Reshaping a helical minibinder against a YhcU family protein

The starting design is a 70-residue minibinder that rests its third and fourth helices against a largely helical face of its target, a YhcU family protein from Bacillaceae. Every structure and binding effect described here is computed, and none has been measured.

Target sequence, possibly a single domain of the protein: MKTVYAATEEQKQYIHSLIEQFYTCIFPKYFTDDEIETFQSLGVLQFEASTYDGTLKEAFTIISALQSLQAIIEFVSFHHRSAHYEQLFQRNIEQLEQHGISFPLTLEHFLHQRDEYVSMYMKPIHAWVM

Starting binder: MSIEELIEEVREEGRKFAEIVEEGIELVERIEDREKAARLLRVGIKYAGINRLSAELFRESARDILEEEQ

From the binder's third helix, Arg39, Leu40 and Val43 gather around target Phe78, Tyr47 lies across target Gln70, Ala71, Glu74 and Phe75, and Ile50 meets target Gln67. From the fourth, Leu57 and Phe58 close in on target Phe75, while Ile65 touches target Phe78. Each mutant is built on and compared with the current lead, the best design so far. Residues belong to the binder unless marked as the target's.

1. The first mutant changes Lys36 to Met and Leu57 to His. Lys36 only grazes target Phe78, whereas Leu57 nestles among target Ala71, Ile72, Phe75 and Tyr85. The mutant ranks worse, and the starting design is retained. No reliable bound arrangement emerges, perhaps because polar histidine suits that hydrophobic patch poorly, although the swaps cannot be judged separately.

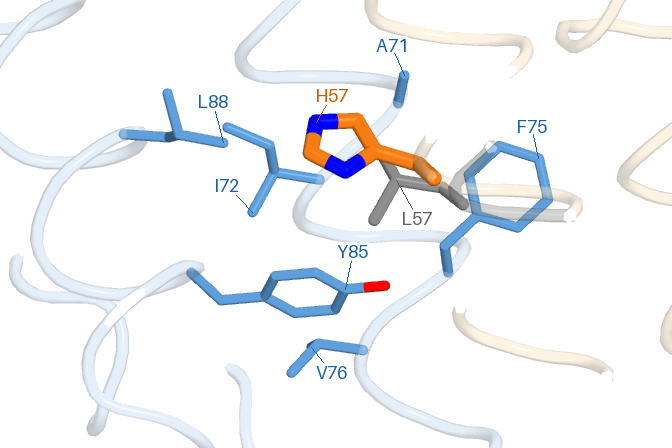
Leu57 to His beside target Ala71, Ile72, Phe75 and Tyr85, with the old side chain gray, the new one orange and target residues blue. These views use one predicted model apiece and draw its polar contacts as dashes; the text counts only contacts that most of the models share.

2. Three swaps fall in the third helix: Ala38 to Val, Val43 to Ile and Ile50 to Tyr. Ala38 has no lasting target contact, Val43 touches target Glu74, Phe75 and Phe78, and Ile50 leans on target Gln67. This mutant ranks far better and becomes the current lead. Val38 stays out of contact, Ile43 keeps the same partners, and Tyr50 adds packing and a hydrogen bond with target Gln70. Nearby, Asn51 gains a hydrogen bond to target Ser68, and Leu53 settles against target Ile72. Isoleucine may fill the space by the aromatic rings more fully, while tyrosine offers the glutamines both a flat surface and a polar tip, but the gain belongs to the set.

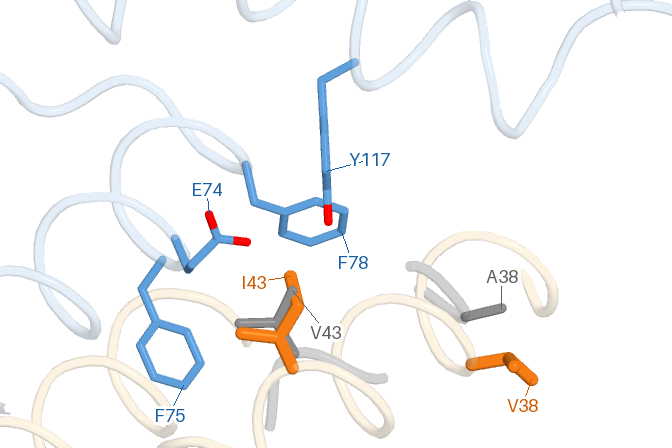
Val43 to Ile and Ala38 to Val, with target Glu74, Phe75, Phe78 and Tyr117.

3. Next come Glu26 to Arg, Glu60 to Asp and Ser61 to Ala. Glu26, in the second helix, lacks a steady target partner, while Ser61 and the backbone of Glu60 hydrogen-bond to target Arg81. The combination is computed to be highly unfavorable and is dropped. Its placement is uncertain, but losing the serine hydroxyl and shortening the acid could disturb the polar surroundings of target Arg81.

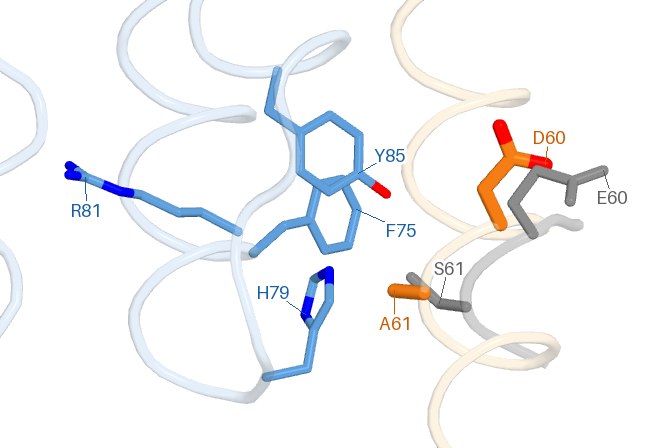
Ser61 to Ala and Glu60 to Asp, with target Phe75, His79, Arg81 and Tyr85.

4. This mutant carries Asp33 to Val, Ala48 to Tyr and Leu57 to Phe. Asp33 lies in a loop off the interface, Ala48 brushes target Phe75, and Leu57 occupies the patch around target Ile72 and Phe75. A much weaker binder is expected, so the current lead stands. With no dependable model of the complex, crowding by the two new rings is only a possible explanation.

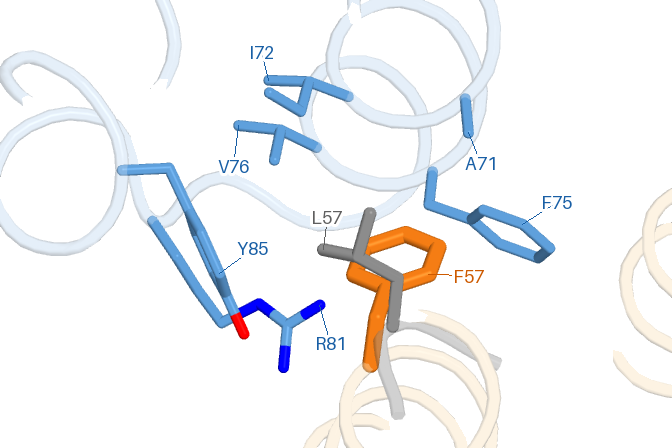
Leu57 to Phe, overlaid on the earlier design's pose, with target Ala71, Ile72, Phe75 and Tyr85.

5. Arg39 to Val and Ile43 to Gln accompany Ser54 to Ile. Arg39 rests on target Phe78, Ile43 spans target Glu74, Phe75 and Phe78, and Ser54 lightly touches target Ala71 and Phe75. The swaps are predicted to destabilize the complex severely and are discarded. New contacts cannot be assigned, though a polar amide at position 43 seems a poor match for the target's phenylalanines.

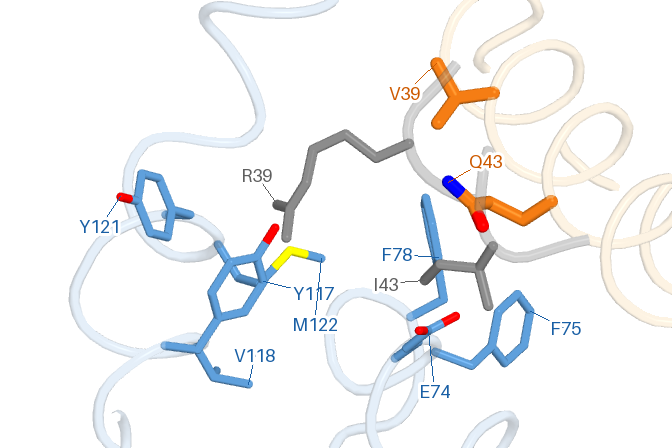
Ile43 to Gln and Arg39 to Val, with target Glu74, Phe75, Phe78 and Met122.

6. Val10 to Leu is paired with Glu60 to Asp. Val10, in the first helix, makes no steady target contact, and Glu60 has its backbone hydrogen bond to target Arg81. The pair ranks far worse and is not kept. The binder finds no clear seat, and the contacts do not explain why, since aspartate has the same backbone as glutamate.

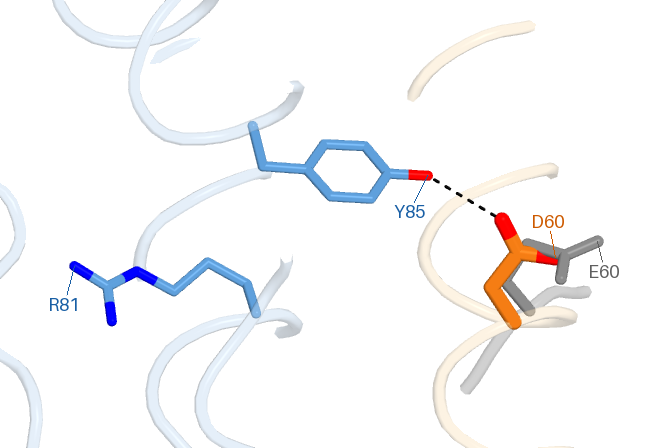
Glu60 to Asp, with target Arg81 and Tyr85.

7. The fourth helix receives Leu53 to Lys, Glu60 to Ala and Ile65 to Tyr. Leu53 lies against target Ile72 and Leu88, Glu60 bonds to target Arg81, and Ile65 meets target Phe78. Computed to be strongly unfavorable, the mutant is set aside. Its binding geometry is unresolved. A charge among aliphatic side chains, a missing acid or a bulky ring beside target Phe78 could each contribute.

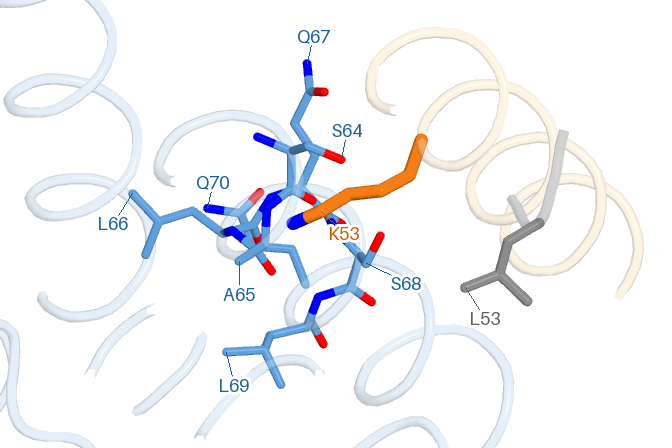
Leu53 to Lys, overlaid on the earlier design's pose, with target Ser64 through Gln70.

8. Glu60 to Asp and Ser61 to Ala now appear by themselves, at positions that both hydrogen-bond to target Arg81. The mutant ranks far worse, leaving the current lead in place. It yields no trustworthy complex, and it shows that this pair suffices for a large loss without the Glu26 to Arg swap of mutant 3.

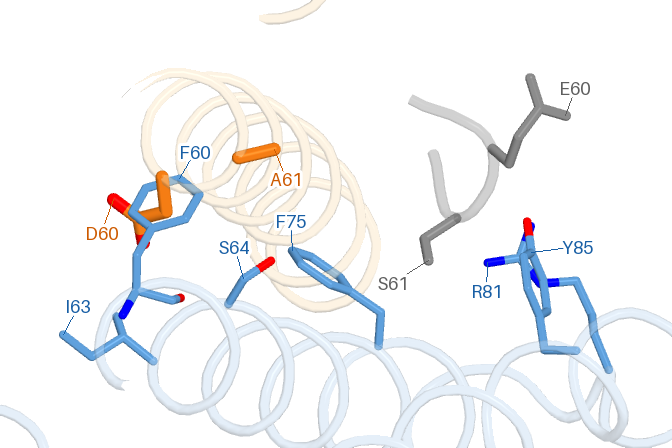
Ser61 to Ala and Glu60 to Asp, overlaid on the earlier design's pose, with target Phe75, Arg81 and Tyr85.

9. The swaps here are Arg39 to Ile, Ser61 to Tyr and Ile65 to Asn. Arg39 and Ile65 both touch target Phe78, and Ser61 bonds to target Arg81. The prediction is a greatly destabilized complex, and none of the swaps is kept. Although the fit cannot be pinned down, tyrosine may be too large for the serine's place, and asparagine would offer target Phe78 less hydrophobic cover.

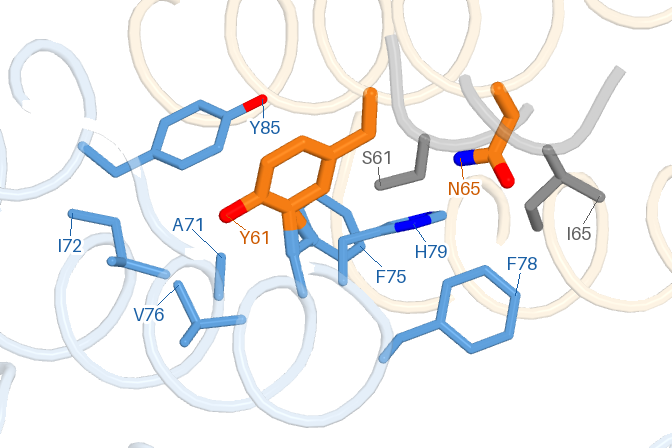
Ser61 to Tyr and Ile65 to Asn, with target Phe75, Phe78, His79 and Tyr85.

10. Glu8 to Arg, at a first-helix position off the interface, joins Glu60 to Asp, at the backbone contact with target Arg81. The result is expected to be a far weaker binder and is rejected. It has no well-defined position on the target. Suspicion grows around Asp60, which fares badly with different companions but has not been tested alone.

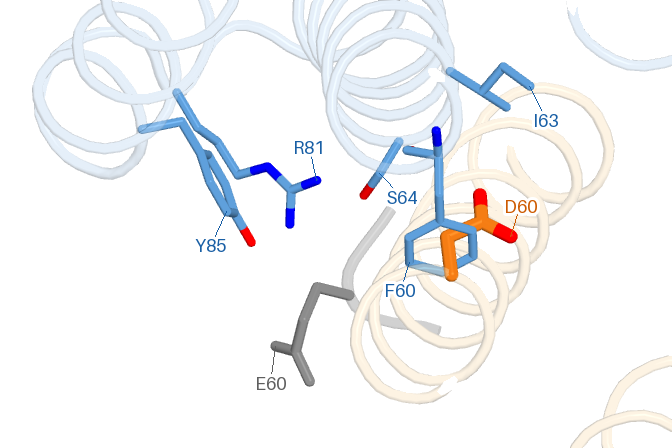
Glu60 to Asp, overlaid on the earlier design's pose, with target Phe60, Ile63, Arg81 and Tyr85.

11. Arg39 to Pro comes with Ala48 to Leu and Glu68 to Asn. Arg39 contacts target Phe78, Ala48 skims target Phe75, and Glu68 both touches and hydrogen-bonds to target His79. This set ranks far worse and goes no further. No convincing complex forms in the model. Proline, which lacks a backbone amide hydrogen, may distort the third helix, though the other swaps could also matter.

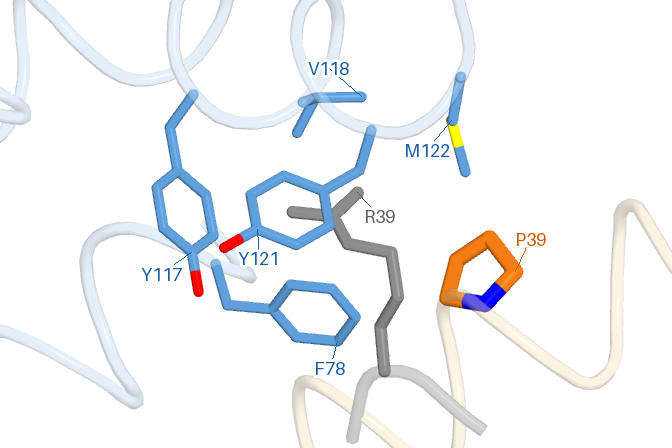
Arg39 to Pro, overlaid on the earlier design's pose, with target Phe78, Tyr121 and Met122.

12. Ser54 to Ala is combined with Glu60 to Asp. Ser54 makes glancing contact with target Ala71 and Phe75, and Glu60 bonds to target Arg81. The change is computed to be very unfavorable, so the current lead holds. The bound arrangement is again in doubt, which fits a cost for Asp60 without clearing Ala54.

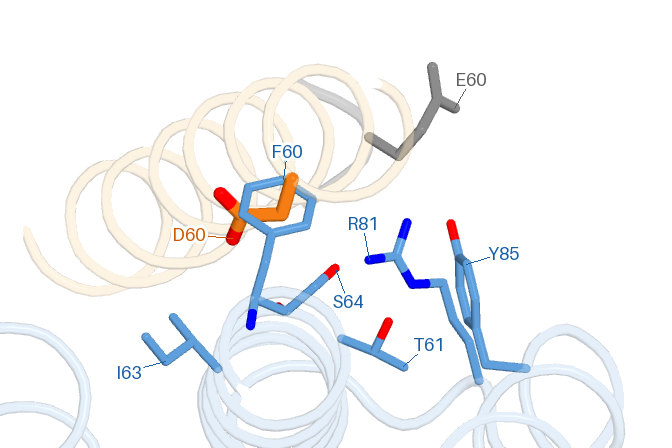
Glu60 to Asp, overlaid on the earlier design's pose, with target Thr61, Ser64, Arg81 and Tyr85.

13. Gly14 to Ala and Glu26 to Arg alter the first and second helices, where neither old residue steadily touches the target. Together they are predicted to destabilize the complex greatly and are not adopted. The mutant cannot be placed reliably. Interface contacts offer no explanation, though the binder's internal packing might be disturbed.

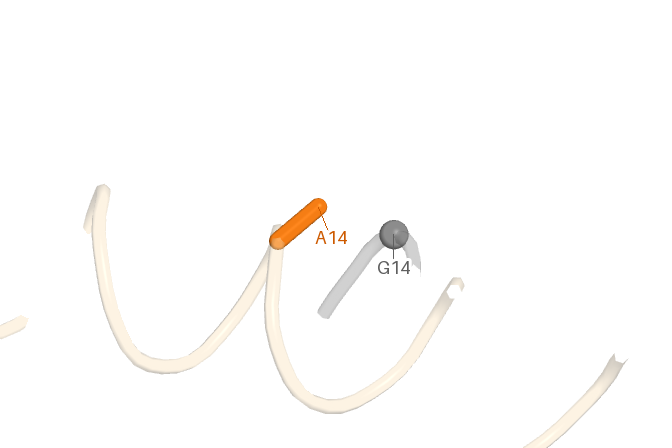
Gly14 to Ala, overlaid on the earlier design's pose, with no target residue near enough to draw.

14. Ala18 to Pro and Glu26 to Arg both lie in the second helix, again without steady target contacts. A much stronger binder is expected, and this mutant becomes the current lead. Neither new residue engages the target, but Arg39 gains a hydrogen bond to target Ser77 and Lys36 leaves target Phe78. The effect is probably indirect, perhaps a shift in how the helices sit together. Arg26 also occurs in mutants 3 and 13, so it is no guarantee of a gain, and Pro18 has not been isolated.

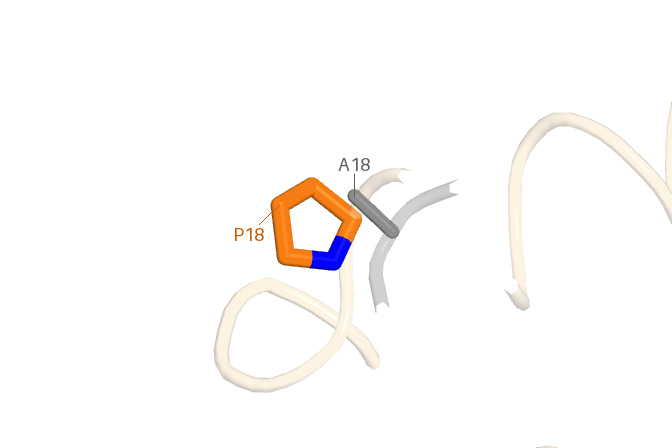
Ala18 to Pro, with no target residue near enough to draw.

15. Leu40 to Ala is tried with Tyr50 to Ile. Leu40 presses on target Phe75 and Phe78, while Tyr50 lies against target Gln67 and Gln70 and hydrogen-bonds to target Gln21 and Gln70. The mutant ranks far worse, and both old residues stay. Its contacts are uncertain, but alanine would cover less of the rings, and an isoleucine side chain cannot form hydrogen bonds.

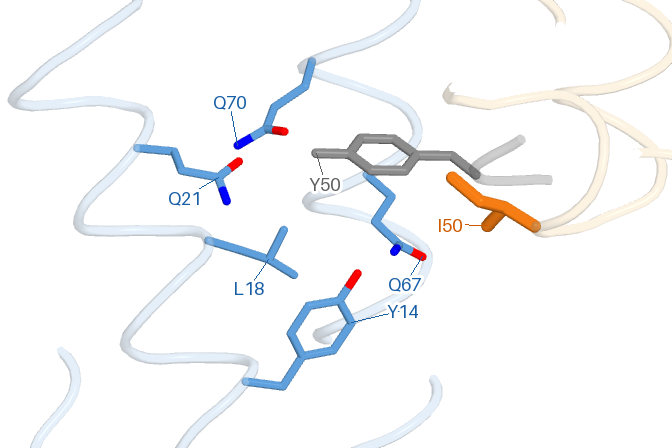
Tyr50 to Ile, with target Tyr14, Leu18, Gln21, Gln67 and Gln70.

16. Val38 to Ala, Ile43 to Val and Tyr50 to Ile restore three starting residues. Val38 is out of contact, Ile43 touches target Glu74, Phe75 and Phe78, and Tyr50 engages the target's glutamines. The reversal is computed to be strongly unfavorable and is not carried forward. Ala38 remains off the interface and Val43 keeps the same partners, but Ile50 reaches only target Gln67. The hydrogen bonds from Arg39 to target Ser77 and from Asn51 to target Ser68 also vanish. The swaps of mutant 2 thus still matter as a group, with position 50 showing the clearest change in contacts.

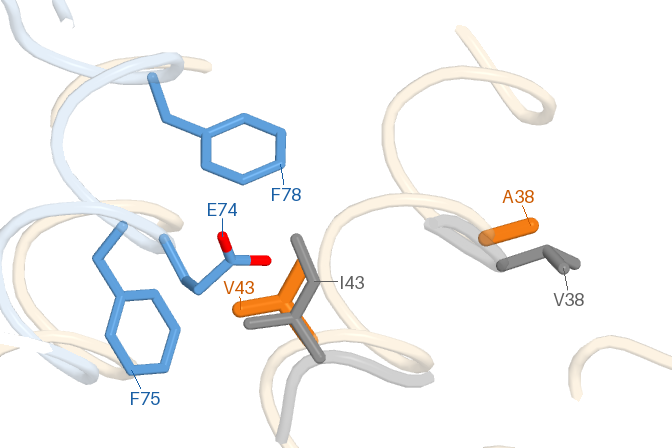
Ile43 to Val and Val38 to Ala, with target Glu74, Phe75 and Phe78.

The best design overall is mutant 14, which ranks far better than the start and has a confidently predicted interface. It carries Ala18 to Pro, Glu26 to Arg, Ala38 to Val, Val43 to Ile and Ile50 to Tyr.

Final binder: MSIEELIEEVREEGRKFPEIVEEGIRLVERIEDREKAVRLLRIGIKYAGYNRLSAELFRESARDILEEEQ

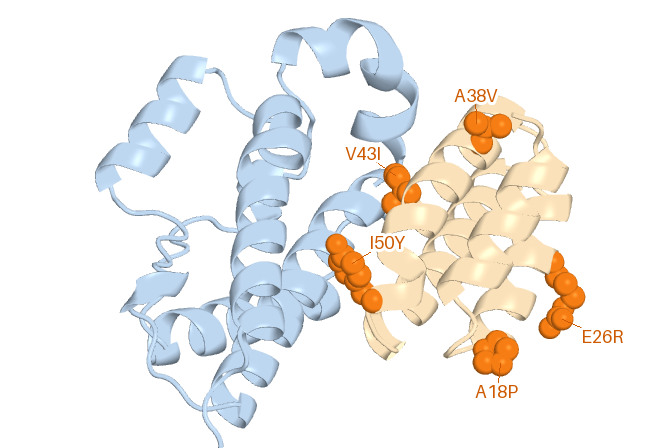
The whole final complex, with the target pale blue, the binder pale orange and side chains that differ from the start as orange spheres.

The predictions favor a binder that surrounds target Phe75 and Phe78 with largely hydrophobic side chains: Leu40, Ile43, Tyr47, Leu57, Phe58 and Ile65, with Leu53 extending the cover to target Ile72. Around this core they favor hydrogen-bonding partners: Tyr50 for target Gln21 and Gln70, Asn51 for target Ser68, Arg39 for target Ser77, and Ser61 and Asp64 for target His79. Away from the interface, Pro18 and Arg26 are favored as a pair.

The cautions all come from combined swaps and are therefore tentative. The predictions argue against polar or charged residues at positions 43, 53, 57 and 65, added bulk at 48, 57, 61 and 65, and giving up Arg39, Leu40, Tyr50 or Ser61. They also favor keeping Glu60: although it is not among the final design's main contacts, every mutant that replaces it ranks far worse.